# Shaping a minibinder for VirB7, one swap at a time

The target, VirB7, a putative type IV secretion system lipoprotein from Bacteroidota: MKKHLLAFSLVLLLAGCEKAIQHAQEDLVIRAMTDGQWVITSFTLNSTNISSDFTNYRFKYYSNKTVDAINNGAVENTGTWEGNANTMTISANFAAPAYPLTLINGNWQITRNSWTYVEATQSSGSDIKTLRLDKQ

The starting design, a 66-residue minibinder: SNEDDEEFLKLVRLAIKRAKSILQLLKNMRMFVGGEEDEEERKLIDSAIEITEELIEILEKIVKNN

Predicted complex (target, then binder):
């Protein structure tokens, strides 16, 4: 009798702590992404380095889940973004993107990150892409 | 009773699942506190990870011994 009530209470406590930690994680992701602007310092498409196609781009993420692709100081396109610390993924969706933003859309698997950089990969159809974002 | 014991172990297994989820969330958070300015947060997260690992170990022993 009493031992299953204690176990039940422990489950409730852990579920509450889990929710609190999930909220803290979401806030950390938003804080990390929205502080400053991001540049692509490395991009490969099927092992071909095409980083130079991104030289003039900056990305500004906002807490309302929008993201600006800024090309040579002017906003070229505004899309949406999501980050998920549970799956370690980040995604972007620009409407009707022009090259090279066509390569950015979709879900990216984070392979290494800190508060100042993200490395990620994406498989899209037969394409395998890697990128590195650095915060400025 | 046997019914009470089955309910207890069922709840312990659920607690293990939740604790393992918490552990993974904490490990993911740990990656965001790597700078020198984050030392206090880093220490707290590292302590929470250690405590959560100990809790999982205790709960798993309870399941194994029943």
């Amino acid at each position: 009798m009493k031992k299953h009530l204690l176990a039940f209470s422990l489950v409730l406590l852990l579920a509450g702590c889990e929710k609190a930690i999930q909220h803290a994680q979401e806030d950390l992701v938003i804080r990390a992404m929205t502080d400053g602007q991001w540049v692509i310092t490395s991009f490969t498409l099927n092992s071909t380095n095409i980083s130079s196609d991104f030289t003039n781009y900056r990305f500004k993420y906002y807490s309302n889940k929008t993201v600006d692709a800024i090309n040579n100081g002017a906003v070229e396109n505004t899309g949406t973004w999501e980050g998920n610390a549970n799956t370690m993924t980040i995604s972007a969706n620009f409407a009707a993107p022009a090259y090279p933003l066509t390569l950015i859309n979709g879900n990216w698997q984070i392979t290494r990150n800190s508060w100042t950089y993200v490395e990620a990969t994406q498989s899209s159809g037969s394409d395998i892409k890697t990128l590195r974002l650095d915060k400025q | 009773s046997n019914e009470d014991d089955e309910e207890f172990l069922k709840l312990v297994r659920l607690a293990i699942k939740r604790a393992k989820s918490i552990l993974q969330l904490l490990k993911n958070m740990r990656m965001f506190v790597g700078g020198e300015e984050d030392e206090e947060e880093r220490k707290l997260i590292d302590s929470a990870i250690e405590i959560t690992e100990e809790l999982i170990e205790i709960l798993e022993k309870i399941v194994k011994n029943n």

The site lies mostly along the target's helical N-terminal region, where hydrophobic residues such as L10, V11, L14, I21 and L28 alternate with polar ones such as K3, E18 and Q25. The binder's first helix follows this stretch and reaches target A85 and M88, while its second helix meets target L10 and L14.

All structures and outcomes here are computed, not measured, and reflect how a structure prediction model rates each variant's interface.

## 1. L59K

Problem: Binder L59, in the second helix, rests against target L10. What happens with lysine in its place?

Solution: The variant scores far below the starting design, and no reliable complex emerges. The likely cause is a charge placed against a hydrophobic side chain.

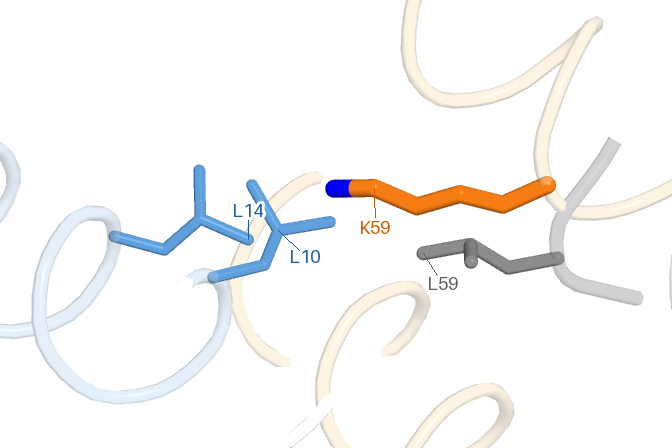
L59K near target L10 and L14, with the old side chain gray, the new one orange and target residues blue. These views use one predicted model apiece and draw its polar contacts as dashes; the discussion ignores those that don't recur across predictions.

## 2. L25F

Problem: Binder L25, in the first helix, touches target I21, Q22 and Q25, with a backbone hydrogen bond to the last. How does phenylalanine fare here?

Solution: Predicted affinity falls. The binder's placement becomes uncertain, perhaps because a rigid ring fits poorly among these neighbors.

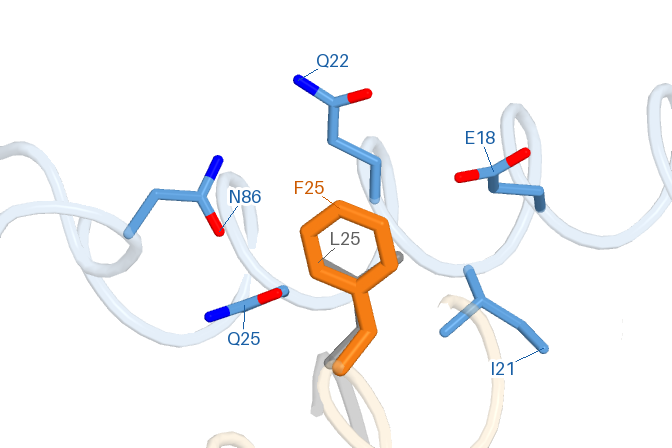
L25F with target E18, I21, Q22, Q25 and N86.

## 3. I22D

Problem: Binder I22, in the first helix, sits against target L14, E18 and I21. What does aspartate do there?

Solution: Predicted affinity falls sharply, leaving no trustworthy structure to inspect. Aspartate probably gives up hydrophobic packing while bringing a negative charge close to that of target E18.

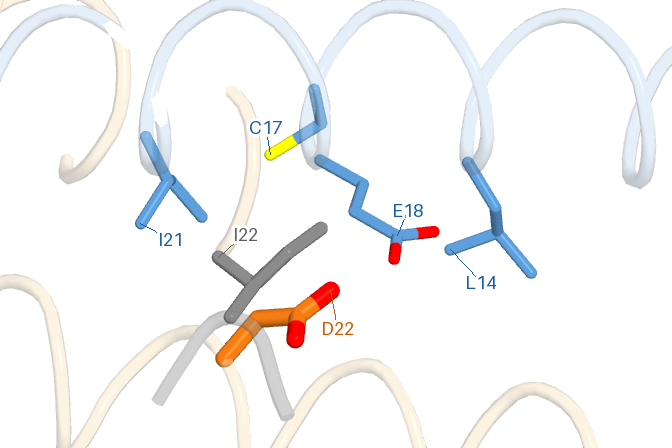
I22D with target L14, C17, E18 and I21.

## 4. L25M

Problem: Binder L25 lies among target I21, Q22 and Q25. What if it becomes methionine?

Solution: The variant scores about level with the starting design, so leucine stays. Methionine keeps the old contacts and also reaches target E18 and N86. Its flexible chain may adapt where phenylalanine cannot, but touching more residues brings no clear gain.

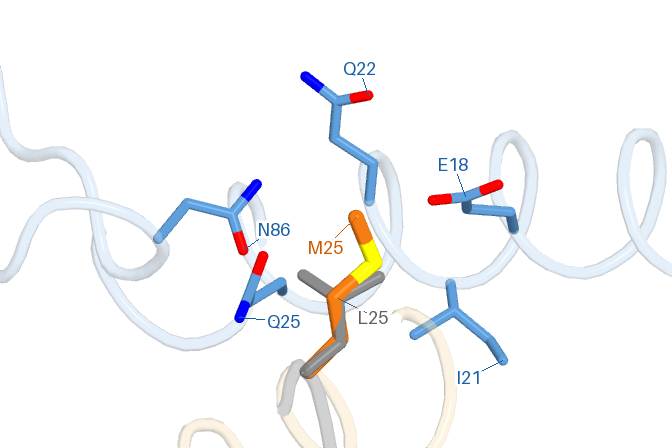
L25M with target E18, I21, Q22, Q25 and N86.

## 5. M29W

Problem: Late in the first helix, binder M29 meets target A24, Q25 and L28. How does tryptophan compare?

Solution: It scores below the starting design, and the model cannot settle on a bound arrangement. The double ring may be too bulky for the space methionine occupies.

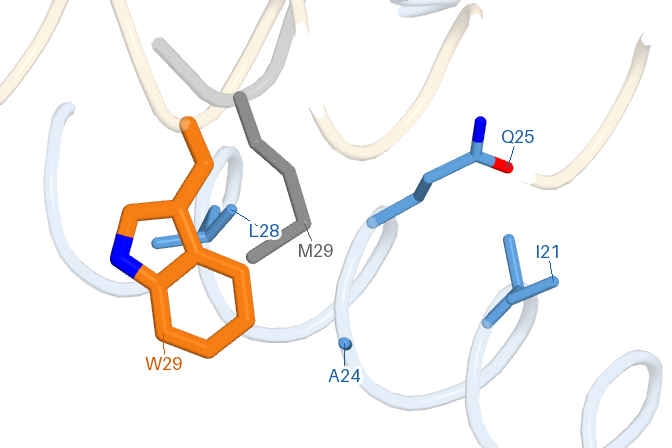
M29W with target I21, A24, Q25 and L28.

## 6. V33L

Problem: Binder V33, in the loop between the helices, only grazes target W115. What changes with the longer leucine?

Solution: Predicted affinity holds about steady, and valine stays. Leucine reaches target L28, while binder I22 loses contact with target I21. The two changes may offset each other.

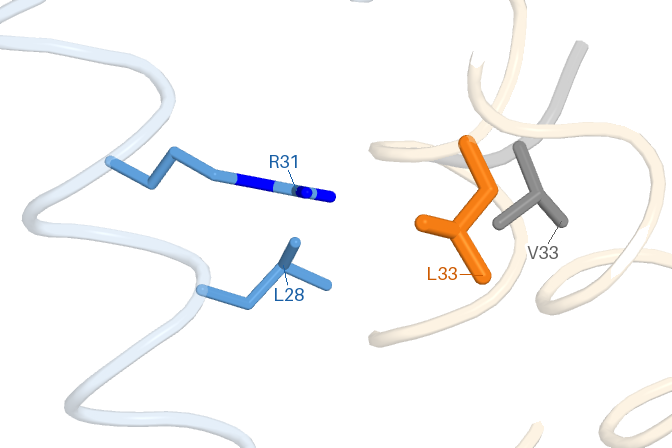
V33L with target L28 and R31.

## 7. M31G

Problem: Near the end of the first helix, binder M31 leans on target M88. What follows when glycine removes the side chain?

Solution: Predicted affinity rises sharply, making M31G the best design so far. Binder G31 forms a backbone-to-backbone hydrogen bond with target W115. Binder N28 and F32 gain packing against target A85, and binder M29 against target I21. Meanwhile, binder I22 loses target I21, and binder L25 loses both its packing and its hydrogen bond with target Q25.

Glycine's small size and backbone freedom plausibly let the helix end approach the target loop closely enough to bond, outweighing those losses.

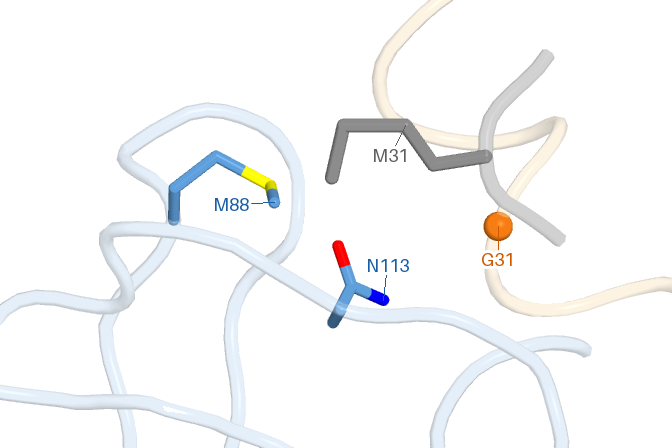
M31G with target M88 and N113.

## 8. N28L

Problem: With M31G carried forward, binder N28 in the first helix touches target A85 and M88 and hydrogen-bonds to the A85 backbone. How does leucine, similar in size but nonpolar, compare?

Solution: It scores far below the best design so far, with no dependable binding geometry. Leucine's side chain cannot form hydrogen bonds, which suggests that asparagine's bond helps anchor this end of the helix.

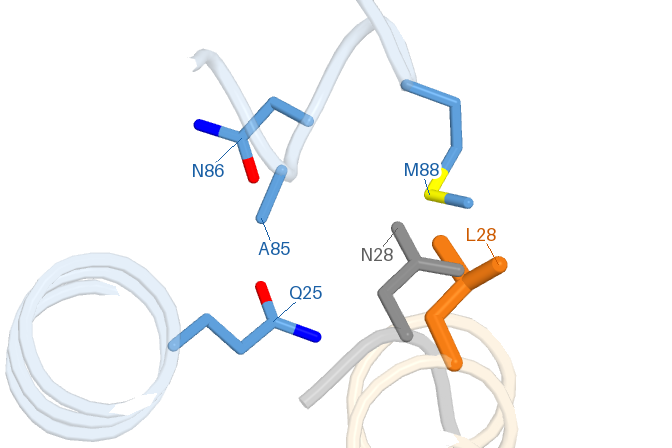
N28L with target Q25, A85, N86 and M88.

## 9. L59I

Problem: Binder L59 contacts target L10. Does its isomer, isoleucine, make a difference?

Solution: Predicted affinity falls relative to the M31G design. Isoleucine still touches target L10, but binder L55 loses target L14. Branching nearer the backbone may shift the second helix. Together with L59K, this suggests that both hydrophobicity and shape matter here.

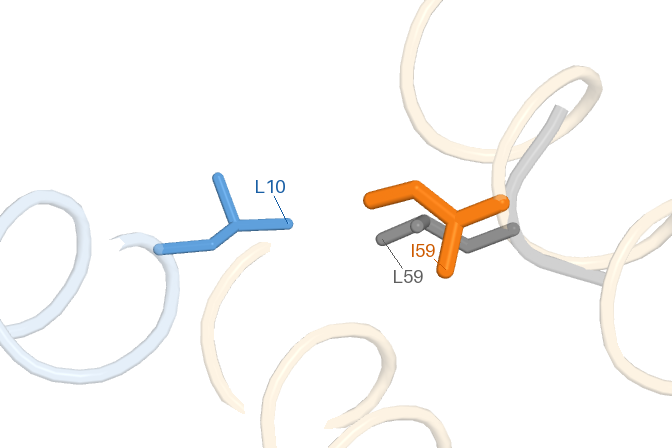
L59I with target L10.

## 10. R18Y

Problem: Midway along the first helix, binder R18 lies against target L14 and forms a salt bridge with target E18. What does tyrosine do in its place?

Solution: The variant scores above the M31G design, so R18Y/M31G becomes the best design so far. The salt bridge is gone, but tyrosine contacts target V11, L14, A15 and E18, and binder I22 regains target I21. Covering this largely hydrophobic patch with a broad ring seems to be worth more than the charge pair.

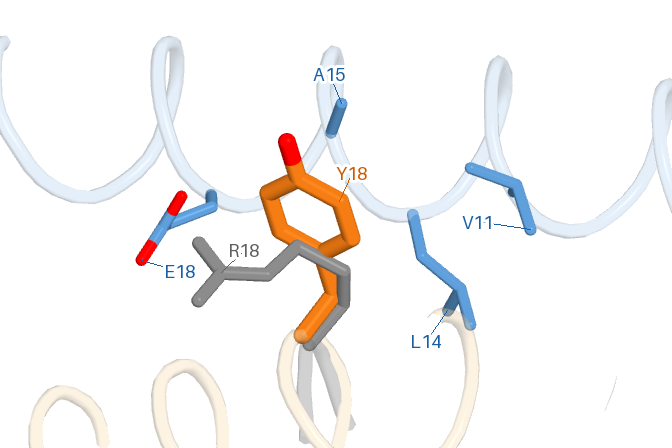
R18Y with target V11, L14, A15 and E18.

## 11. E40D

Problem: Binder E40, in the second helix, has no lasting contact with the target. What comes of shortening it to aspartate?

Solution: The variant roughly ties with R18Y/M31G and is not kept. Aspartate makes no steady contact either, although binder E7 picks up target H4. Keeping the same charge away from the interface probably disturbs little.

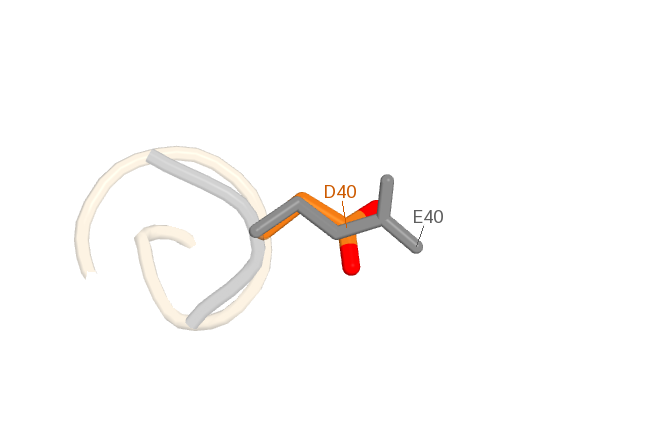
E40D, with no target residue near enough to draw.

## 12. L11S

Problem: Binder L11, in the first helix, nestles among target H4, A7, F8 and V11. How does serine fare there?

Solution: Predicted affinity falls steeply. Serine retains only target A7, and the distant hydrogen bond between binder G31 and target W115 disappears. A small polar side chain probably leaves this patch unfilled and may unsettle the whole helix.

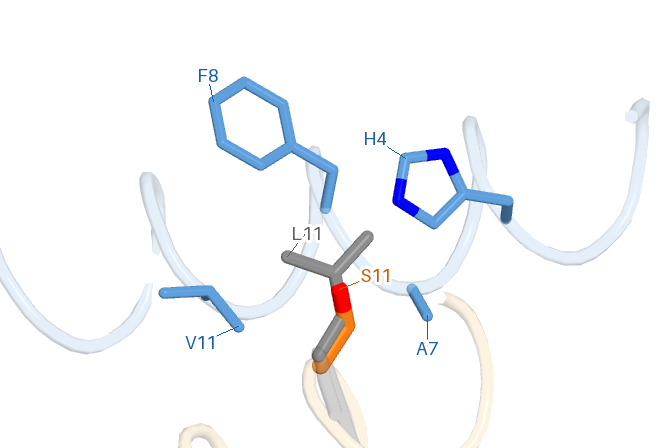
L11S with target H4, A7, F8 and V11.

## 13. D5I

Problem: Early in the first helix, binder D5 forms a salt bridge with target K3. What is the effect of isoleucine?

Solution: The variant scores far below the best design so far. Isoleucine finds no stable partner on the target, so the lost charge pair is the likely cause. Unlike R18Y, this swap offers no new packing in exchange for a salt bridge.

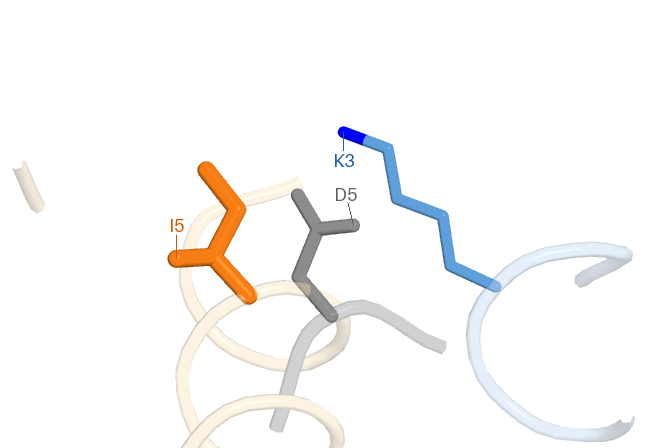
D5I with target K3.

## 14. G34E

Problem: Binder G34, in the loop, lightly brushes target W115. What happens when it becomes glutamate?

Solution: Predicted affinity falls a long way. Glutamate only skims target N113 and S114. Binder S21 gains packing against target E18, but binder L25 loses target N86, and binder F32 loses target L28 and A85. The loop may need glycine's flexibility or small size to seat the neighboring helix end.

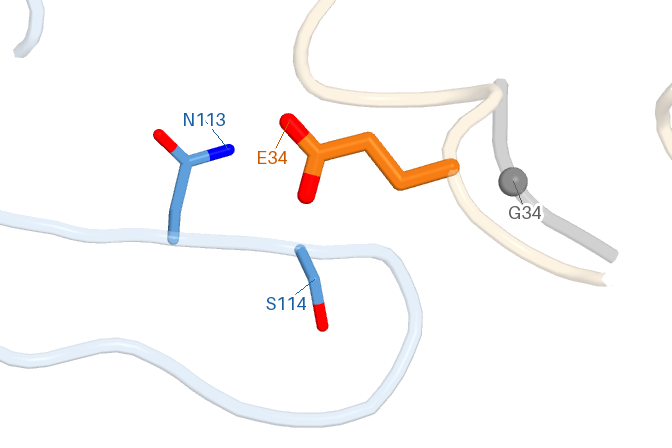
G34E with target N113 and S114, the old binder overlaid on the new pose.

## 15. D4E

Problem: Binder D4, at the start of the first helix, makes no consistent target contact. Does glutamate's extra reach matter?

Solution: Predicted affinity is essentially unchanged, and aspartate stays. Glutamate touches target H4 and makes a backbone hydrogen bond with it. Such contacts at the edge of an interface may add little because water competes for them.

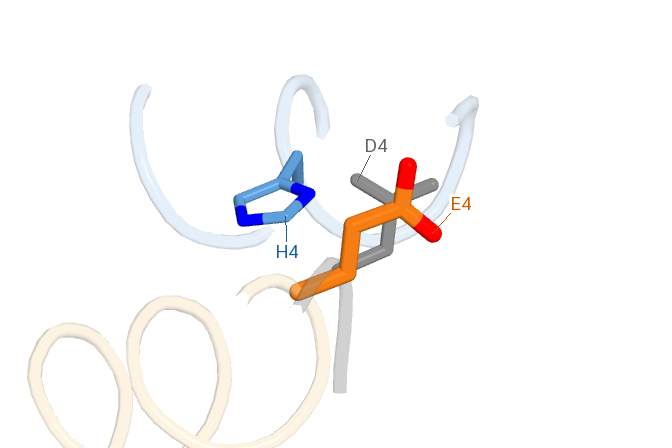
D4E with target H4.

## 16. F32I

Problem: Binder F32 ends the first helix among target L28, V29, A32, A85 and M88. How does isoleucine compare with the ring?

Solution: It scores far below the best design so far. Isoleucine contacts only target L28 and W115. Binder M29 gains target A24, but binder G31 loses its hydrogen bond to target W115, and binder D38 its salt bridge to target R31. The smaller side chain probably cannot fill the pocket, letting nearby residues shift.

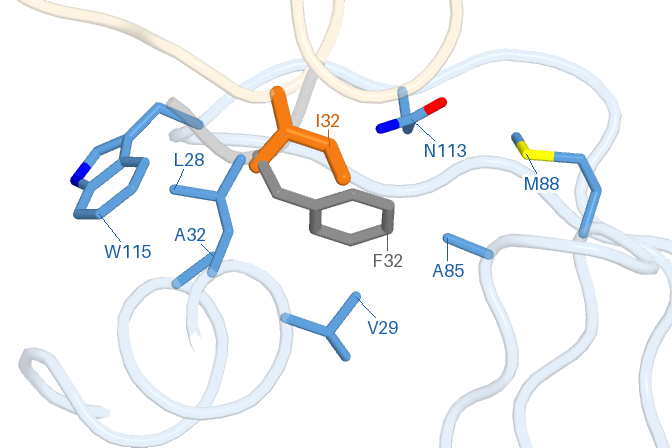
F32I with target L28, V29, A32, A85, M88, N113 and W115.

## 17. F32L

Problem: Binder F32 spans that pocket from target L28 to M88. What about leucine, which branches farther from the backbone than isoleucine?

Solution: Predicted affinity again falls sharply. Leucine keeps target L28 and V29 but misses A32, A85 and M88, although binder L25 regains target Q25. Both swaps suggest that the pocket calls for the ring's size and shape as well as its hydrophobicity.

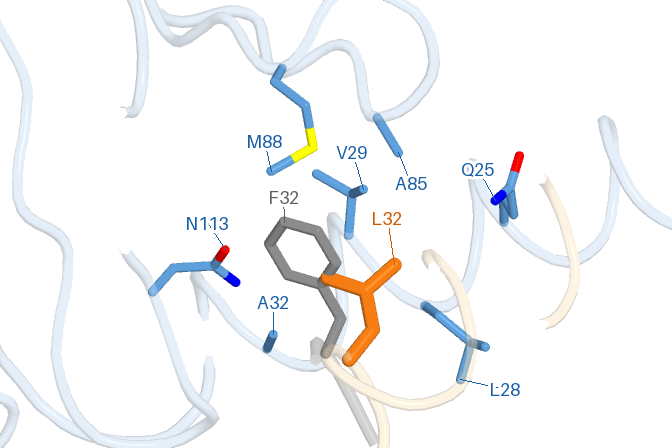
F32L with target Q25, L28, V29, A32, A85, M88 and N113.

## What this target wants from a binder

The best design overall is R18Y/M31G, which scores far above the start: SNEDDEEFLKLVRLAIKYAKSILQLLKNMRGFVGGEEDEEERKLIDSAIEITEELIEILEKIVKNN

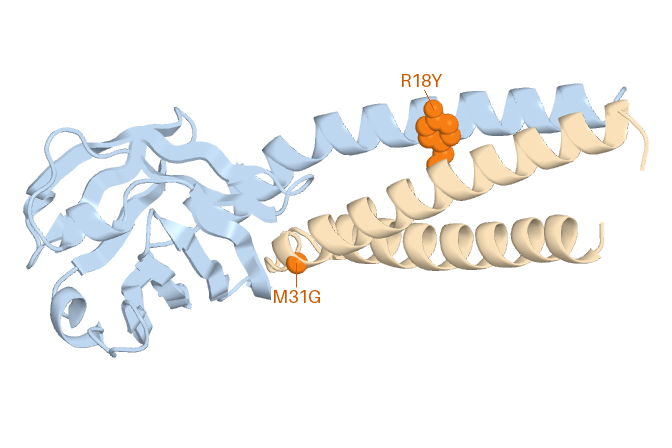
The final complex, with the target pale blue, the binder pale orange and the changes R18Y and M31G marked by orange spheres.

The predictions favor a long hydrophobic face laid against the target's helical region. On the binder, that means leucine at 11, tyrosine at 18, isoleucine at 22, leucine or methionine at 25 and methionine at 29. Phenylalanine at 32 fills the pocket at the far end, and leucine at 59 adds support from the second helix.

They also favor specific polar anchors: binder D5 paired with target K3, and binder N28 bonded to the backbone of target A85. Glycine is preferred at binder 31, where the backbone bonds to target W115, and at binder 34 in the adjoining loop. Conservative swaps at binder 4, 33 and 40 make little difference.

The changes to avoid in the binder, by these predictions, are polar or charged side chains at 11, 22 and 59, bulky rings at 25 and 29, and nonpolar replacements at 5 and 28. The same goes for glutamate at 34, isoleucine at 59 and smaller aliphatic side chains at 32.